# Nanobody design against a Mycobacteroides chelonae DUF2384 domain-containing protein

Target sequence: MASGAVDAEPSLDPREVVMAQARMILGDPLAALVNGSLSEPADSGQRDVQFMRSSVALAAFRLVAERNGEGLAKNWLISANGMADEAPVDLLYQGRYSDVMAAAETLVLSQ

Starting nanobody (VHH), numbered sequentially along the chain: QVQLVESGGGLVQAGGSLRLSCAASGFTLSNKVVYWYRQAPGKEREWVAAILGRGGSPRYADSVKGRFTISRDNAKNTVYLQMNSLKPEDTAVYYCNVEEISDNSPTKTYWGQGTQVTVSA

Co-folded model of the target and the binder:
């Protein structure tokens, strides 16, 4: 970036970048559900949890959306479905990140 | 036609309690994520709580955790927000919200009319 202070680029902190991406890509209501807040927590440990939740949510969303479209992917995030019998956002809240990714992969492979 | 109607707001002294209701018609809440938001005058709308459609874990904003409880009564197609230990900073219009996500059309957002909660010092 050559243009100095007028640069609209977001912060380089990966935790802030991924949260901004979650809000832009998923929309504020779903991002709030994934993260428990739309604002940056003061506690560094809570910021790490938000980073993990948003990162896994976006990775799973992109995988499903590539195959099935964004609407279905957002619906999938909030819907109980067969593999875990719980919605992916609830699995994210519980810290069950590998279960979320496995559910997304299974959905894509089953066509 | 989908309708969300909030009720249960009012004036209460600090430390008091209120129970808000969000009653739905035109669709079933039991399979939906239901959100509560609030908006104080001159401030941005703020997420407060959410409950998943299958009775999954409720979620709360840090500012209300431990004081507010969200719950669902599927027989009445209604979601509740029990608000305890109310503080003046809880003063706001409270809205329930359902976001209906569709594969081939823009996400539809449904809001109730809101119910005023006023907590006096």
């Amino acid at each position: 970036m050559a243009s100095g202070a007028v640069d609209a680029e977001p912060s380089l902190d990966p935790r802030e970048v991924v949260m901004a991406q979650a809000r832009m890509i998923l929309g504020d209501p779903l991002a709030a559900l994934v993260n428990g807040s739309l604002s940056e927590p003061a506690d560094s440990g809570q910021r790490d949890v938000q980073f993990m939740r948003s990162s896994v949510a976006l990775a799973a969303f992109r995988l499903v959306a590539e195959r099935n479209g964004e609407g279905l992917a957002k619906n999938w995030l909030i819907s109980a479905n067969g593999m875990a019998d719980e919605a992916p956002v609830d699995l994210l809240y519980q810290g069950r990140y590998s279960d979320v990714m496995a559910a997304a992969e299974t959905l894509v492979l089953s066509q | 036609q989908v309708q969300l109607v909030e009720s249960g707001g009012g004036l209460v002294q600090a430390g008091g309690s209120l129970r808000l209701s969000c009653a739905a018609s035109g669709f079933t809440l039991s399979n939906k994520v239901v959100y509560w938001y609030r908006q104080a005058p001159g401030k941005e709308r703020e997420w407060v709580a959410a409950i998943l459609g299958r009775g999954g874990s409720p979620r709360y904003a840090d500012s209300v955790k431990g004081r507010f409880t969200i719950s669902r009564d599927n027989a009445k197609n209604t979601v509740y927000l029990q608000m305890n230990s109310l503080k003046p900073e809880d003063t706001a219009v409270y809205y329930c919200n359902v976001e209906e996500i569709s594969d081939n059309s823009p996400t539809k957002t449904y809001w109730g009319q809101g119910t005023q909660v006023t907590v006096s010092a």

All structures here are computed, and every effect on binding is a judgment drawn from how a predicted interface was rated, with nothing measured.

## The face toward target Pro29 and Leu33

The first variant combines Val33→Thr and Tyr35→Leu in CDR1, Ala50→Val in CDR2 and Asp103→Gly in CDR3, and is predicted to bind worse than the starting design. Originally, Val33 rests against target Leu33 and Ile78, Tyr35 covers target Pro29 and Leu33, and Ala50 just reaches Leu33. Asp103 lies against target Leu72 and hydrogen-bonds to its backbone. The variant cannot be placed reliably on the target, and no single replacement can be blamed. The starting design remains the parent sequence.

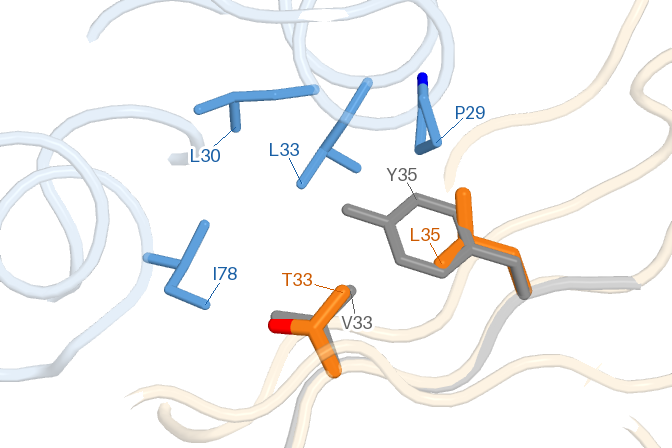
Tyr35→Leu and Val33→Thr overlaid on the earlier pose near target Pro29, Leu30, Leu33 and Ile78, with old side chains gray, new ones orange and target residues blue. These views use one predicted model apiece and draw its polar contacts as dashes; the text counts only contacts that most of the models share.

With Tyr35→His alone, the nanobody is expected to be a stronger binder. Histidine keeps tyrosine's contacts with target Pro29 and Leu33, so a smaller, polar ring may simply fit this helical surface more comfortably. In CDR3, Asp103 gains a hydrogen bond to target Asn75, while Ile101 loses contact with target Gly71. His35 joins the parent sequence.

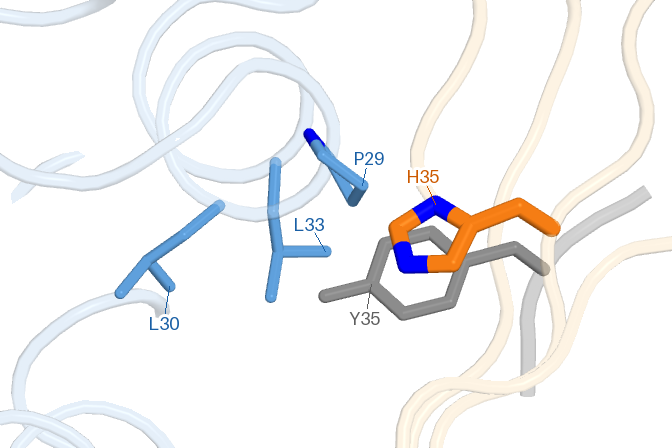
Tyr35→His beside target Pro29, Leu30 and Leu33.

Glu99→Met, in CDR3, has a strongly negative predicted effect and is discarded. Glutamate lies against target Pro29, whereas the methionine variant has no dependable docked position. A nonpolar side chain might seem a natural partner for proline, and the parent's contacts do not explain the loss.

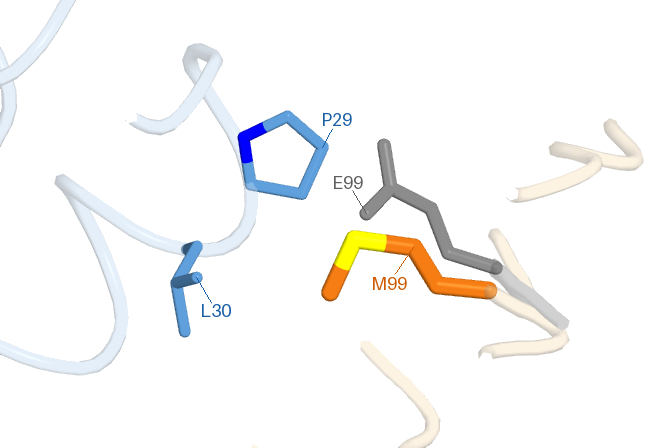
Glu99→Met overlaid on the earlier pose beside target Pro29 and Leu30.

## CDR2 and the surface around target Asp90

Ser57→Leu is predicted to improve binding. The parent's serine only grazes target Asp90, but leucine extends along Asp90, Tyr93 and Gln94 of the same helix. Its larger nonpolar surface probably helps by covering the tyrosine ring and the carbon portions of its neighbors. Binder Leu52 also gains contact with target Ile78, although His35 loses target Leu33 and Arg54 loses target Ala80. Leu57 is carried forward.

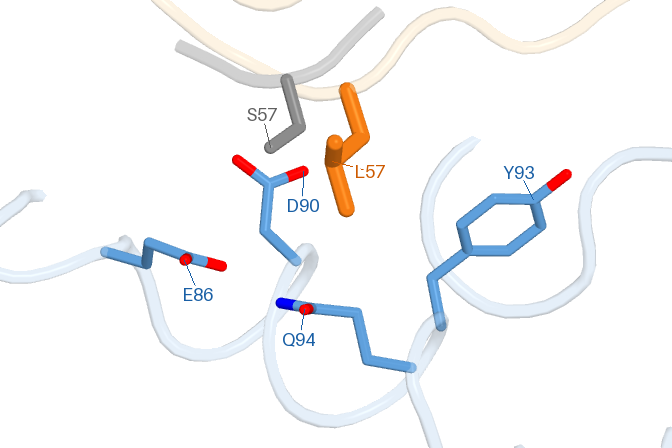
Ser57→Leu with target Glu86, Asp90, Tyr93 and Gln94.

Arg59→Phe is expected to make a much weaker binder. This CDR2 arginine forms a salt bridge with target Asp90, hydrogen-bonds to the backbone of target Leu33 and Val89, and lies against Leu33, Gly36 and Tyr93. Phenylalanine offers bulk but neither charge nor hydrogen-bond donors, which may be why the variant finds no well-defined pose. Arg59 stays.

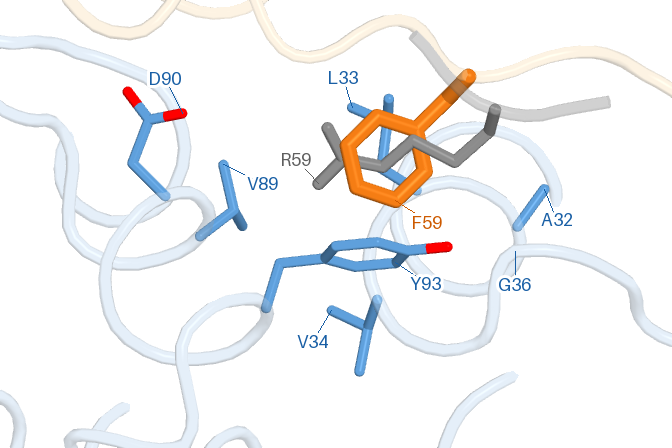
Arg59→Phe among target Ala32, Leu33, Val34, Gly36, Val89, Asp90 and Tyr93.

For Ala50→Phe, predicted binding falls sharply. Alanine's methyl group sits at the edge of contact with target Leu33, and with phenylalanine the docking becomes uncertain. A light contact need not mean spare room: the ring plausibly crowds Leu33 or the surrounding binder side chains. The parent sequence keeps alanine.

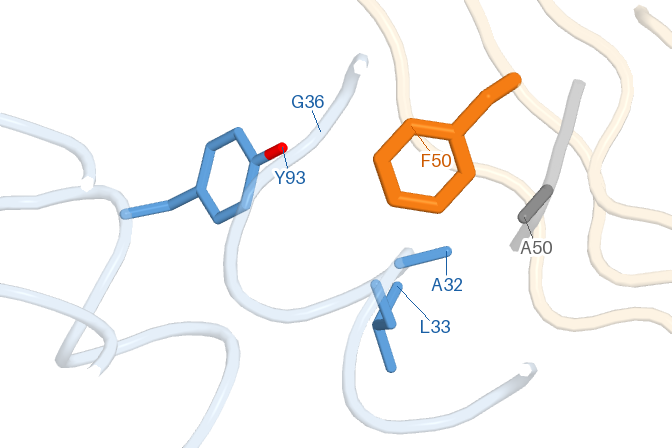
Ala50→Phe near target Ala32, Leu33, Gly36 and Tyr93.

The variant carrying Gly56→Val is predicted to bind far worse and is set aside. Both residues only brush target Asp90, so the contacts do not account for the difference. Glycine can adopt backbone angles that a branched residue resists, and the CDR2 turn may depend on that freedom.

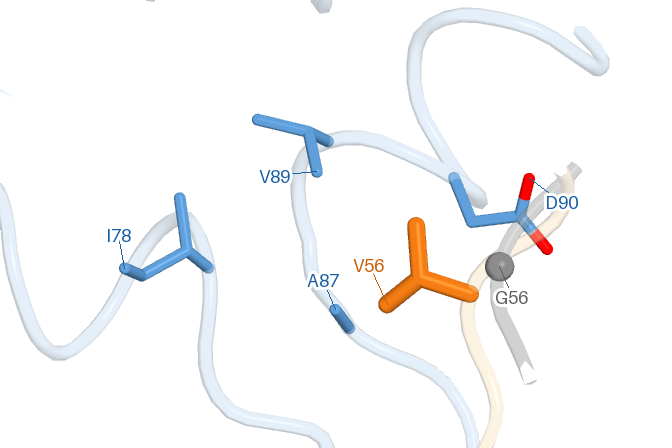
Gly56→Val near target Ile78, Ala87, Val89 and Asp90.

Replacing another CDR2 residue, Leu52→Tyr, gives what is expected to be a weaker binder. Leucine contacts target Ile78, while tyrosine spreads across Leu33, Ile78, Ala87, Val89 and Asp90 and hydrogen-bonds to Asp90. Meanwhile, binder Leu57 loses its contact with target Tyr93. The larger ring may disturb how the rest of the loop sits, so a wider footprint at one position is no guarantee of a better interface. Leu52 is retained.

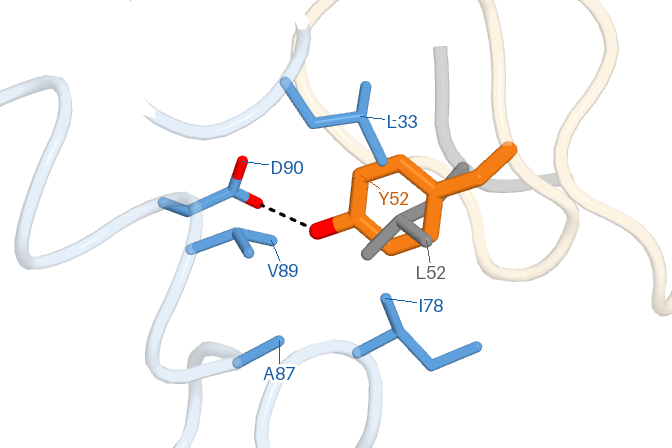
Leu52→Tyr with target Leu33, Ile78, Ala87, Val89 and Asp90.

## CDR3 and the target helix from Gly71 to Ile78

The predicted effect of Ile101→Phe is positive. Isoleucine touches target Leu30, Lys74, Asn75 and Ile78. Phenylalanine keeps the last three, exchanges Leu30 for Gly71, and forms a hydrogen bond from its backbone to Asn75. A flat ring may suit the surface left open by the target's glycine and lined by the lysine's carbon chain.

Other binder contacts shift as well. His35 and Leu52 reach target Leu33, Leu52 leaves Ile78, Leu57 leaves Tyr93, and Asp103 trades its hydrogen bond to Asn75 for one to the Leu72 backbone. Phe101 enters the parent sequence.

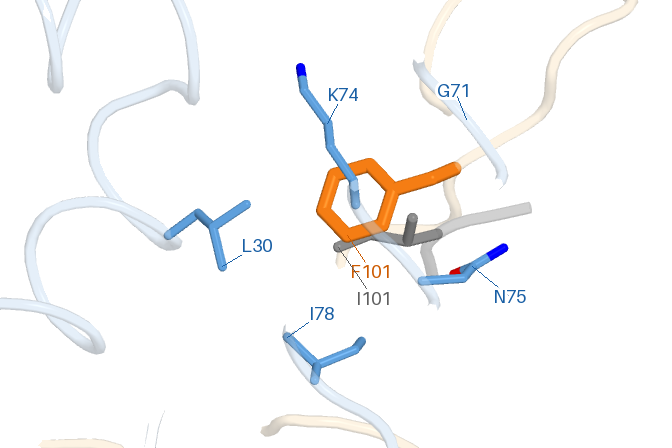
Ile101→Phe with target Leu30, Gly71, Lys74, Asn75 and Ile78.

A variant combining Asn31→Asp in CDR1 with Glu99→Trp, Ser102→Pro and Asp103→Ile in CDR3 is predicted to bind better. Asn31 has no consistent partner, and aspartate comes just within reach of target Ile78. Tryptophan takes over glutamate's contact with target Pro29, and proline, like serine, skims target Gly71. Ile103 gives up the hydrogen bond to the target Leu72 backbone and instead rests against Leu72 and Asn75.

Elsewhere, binder His35 gains a hydrogen bond to the backbone of target Pro29, and Leu52 meets target Ile78 and Val89. Both lose Leu33, and Phe101 loses target Gly71. A more hydrophobic, stiffer CDR3 could explain the gain, but credit cannot be divided among the replacements. Tryptophan's presence does suggest that position 99 can do without a negative charge, despite the methionine result. All four pass into the parent sequence.

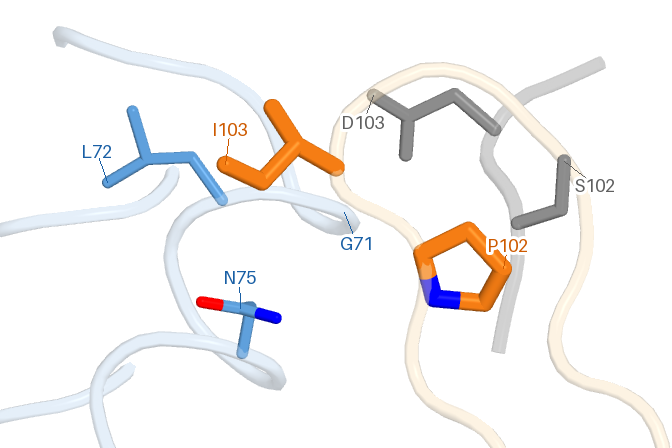
Asp103→Ile and Ser102→Pro near target Gly71, Leu72 and Asn75, with the old binder overlaid on the new pose.

## The CDR2 turn and its flanking residues

Gly55→Val is expected to weaken binding and is not kept. Either residue makes only marginal contact with target Asp90, which leaves the result unexplained at the interface. As at position 56, the cost may lie in fitting a branched side chain into a glycine-rich turn.

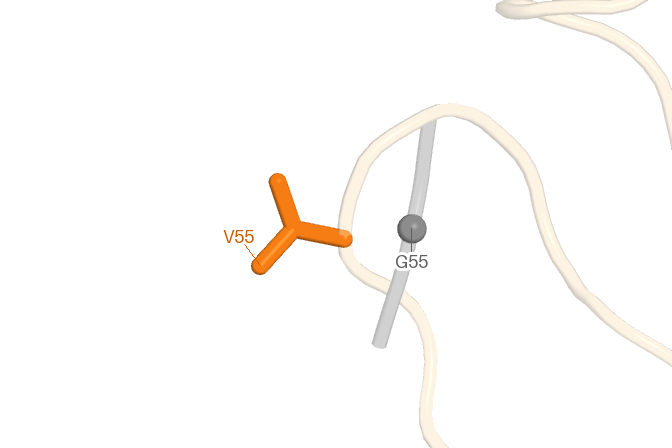
Gly55→Val, with no target residue close enough to be drawn.

Together, Arg54→Tyr, Gly56→Lys, Leu57→His and Arg59→Thr are predicted to bind much worse. In the parent sequence, Arg54 touches target Ala80 and Gly56 lies at the fringe of target Asp90. Leu57 covers target Asp90, Tyr93 and Gln94 and hydrogen-bonds to Asp90 through its backbone, while Arg59 holds its salt bridge and hydrogen bonds. The variant has no trustworthy pose and is dropped. Losing Gly56 or Arg59 is a plausible cause given the single replacements there, but these four effects cannot be separated.

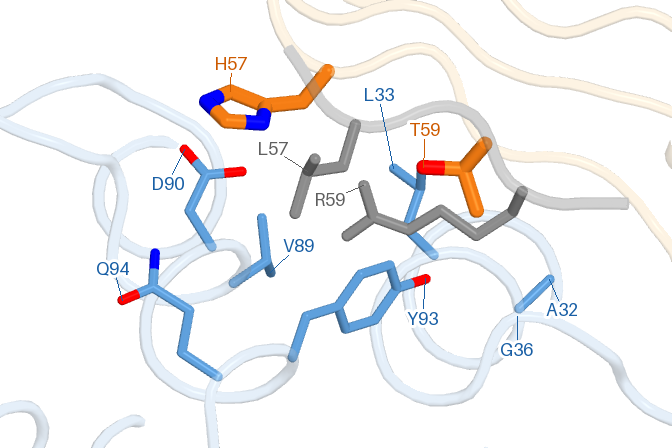
Arg59→Thr and Leu57→His near target Ala32, Leu33, Gly36, Val89, Asp90, Tyr93 and Gln94.

On its own, Arg54→Ser leaves predicted binding about the same. Arginine's contact with the target loop residue Ala80 gives way to a faint one between serine and Ile78. Neither the length nor the charge of this side chain appears to matter much, and the parent sequence is left as it is.

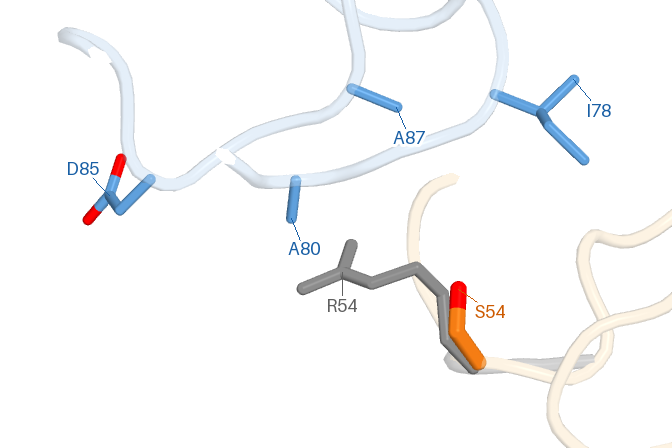
Arg54→Ser near target Ile78, Ala80, Asp85 and Ala87.

## The central patch of target Leu33, Ile78 and Val89

The predicted effect of combining Ala50→Gly, Gly56→Ser, Arg59→Leu and Phe101→Leu is strongly negative. In the parent, Ala50 and Gly56 have only slight contacts, with target Leu33 and Asp90 respectively. Arg59 links target Leu33 to Val89 and Asp90, and Phe101 lies against target Pro29, Leu30, Lys74 and Ile78, with its backbone bonded to Asn75. The variant's placement is unresolved. Removing both arginine's polar group and the aromatic ring could loosen two parts of the interface, though no individual cause is established. None of these replacements is adopted.

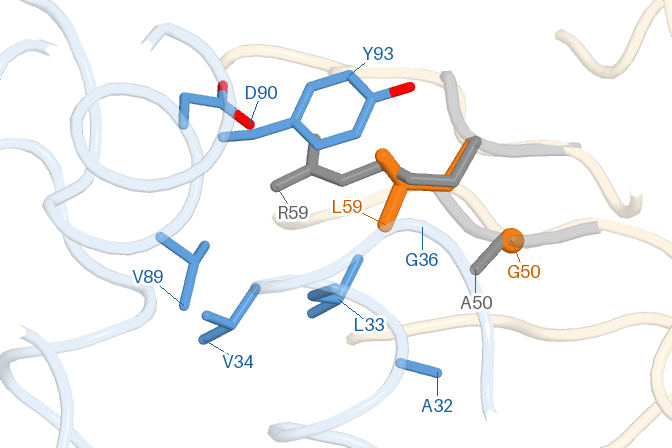
Arg59→Leu and Ala50→Gly overlaid on the earlier pose near target Ala32, Leu33, Val34, Gly36, Val89, Asp90 and Tyr93.

With Arg59→Lys, the nanobody is expected to be a far weaker binder, and it cannot be docked with any certainty. Lysine preserves the positive charge, so charge alone seems insufficient. Arginine's broad guanidinium group can donate hydrogen bonds in several directions, and lysine's single amine probably cannot serve target Asp90 and the backbone of Leu33 and Val89 at once. Arginine remains.

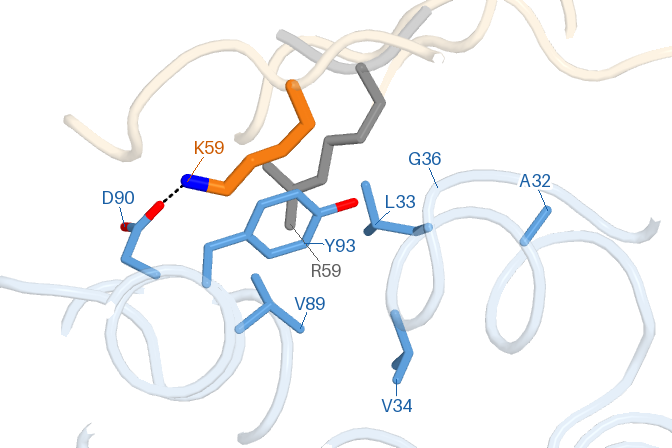
Arg59→Lys among target Ala32, Leu33, Val34, Gly36, Val89, Asp90 and Tyr93.

Leu52→Ile makes little difference to predicted binding. Isoleucine keeps the contact with target Ile78 but loses Val89, while binder Arg54 gains a hydrogen bond to the Ile78 backbone and a contact with target Ser79. These shifts may offset each other, suggesting that either medium-sized aliphatic residue fits. The parent sequence keeps leucine.

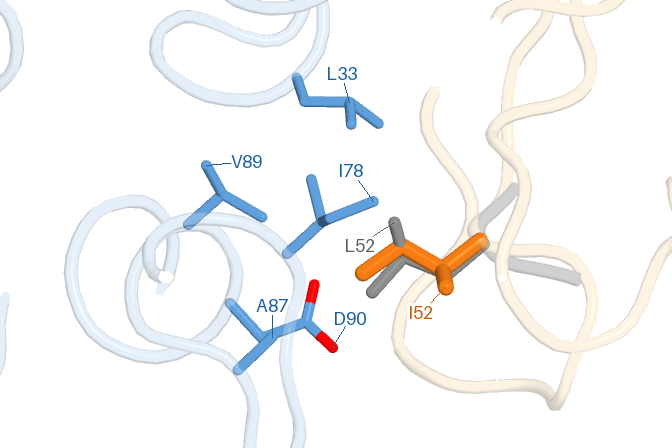
Leu52→Ile with target Leu33, Ile78, Ala87, Val89 and Asp90.

Val33→Phe, in CDR1, is predicted to bind much worse and is left out. Valine nestles against target Leu33 and Ile78, whereas the phenylalanine variant has no settled position on the target. Both side chains are hydrophobic, so size or shape is the likelier problem, with the ring perhaps holding the two surfaces apart.

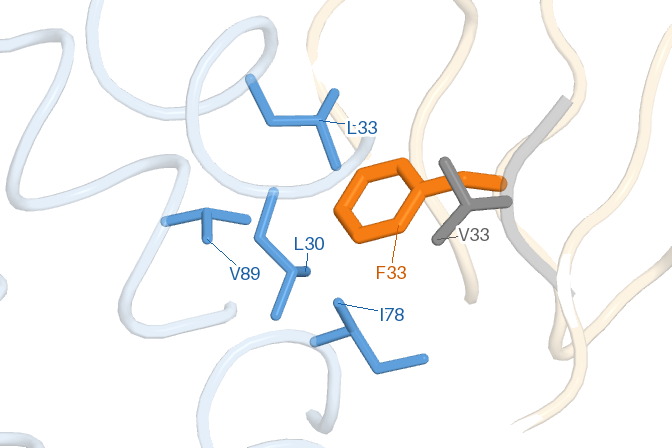
Val33→Phe overlaid on the earlier pose near target Leu30, Leu33, Ile78 and Val89.

## The whole interface

The best design carries Asn31→Asp, Tyr35→His, Ser57→Leu, Glu99→Trp, Ile101→Phe, Ser102→Pro and Asp103→Ile. It is predicted to bind far better than the starting design, and its interface is modelled with confidence.

Final sequence: QVQLVESGGGLVQAGGSLRLSCAASGFTLSDKVVHWYRQAPGKEREWVAAILGRGGLPRYADSVKGRFTISRDNAKNTVYLQMNSLKPEDTAVYYCNVWEFPINSPTKTYWGQGTQVTVSA

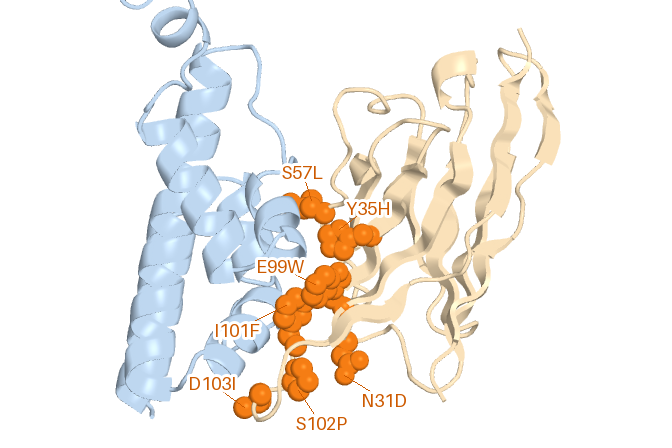
The whole final complex, with the target pale blue, the binder pale orange and side chains that differ from the start as orange spheres.

The predictions favor a largely nonpolar binding face anchored by Arg59, which engages target Asp90 and the backbone of Leu33 and Val89. Around it, they favor compact Val33 against target Leu33 and Ile78, a small residue such as alanine at 50, and leucine or isoleucine at 52 beside target Ile78. Histidine at 35 suits target Pro29, leucine at 57 suits the helix bearing target Tyr93, and phenylalanine at 101 suits the surface around target Lys74 and Ile78. Trp99, Pro102, Ile103 and Asp31 are supported only as a group. Framework Trp47 contacts target Ala32 and Gly36 through Leu38 but is untested, while position 54 accepts serine as well as arginine.

The predictions argue against replacing Arg59, even with lysine, and against large rings at 33, 50 or 52, valine in place of Gly55 or Gly56, and methionine at 99.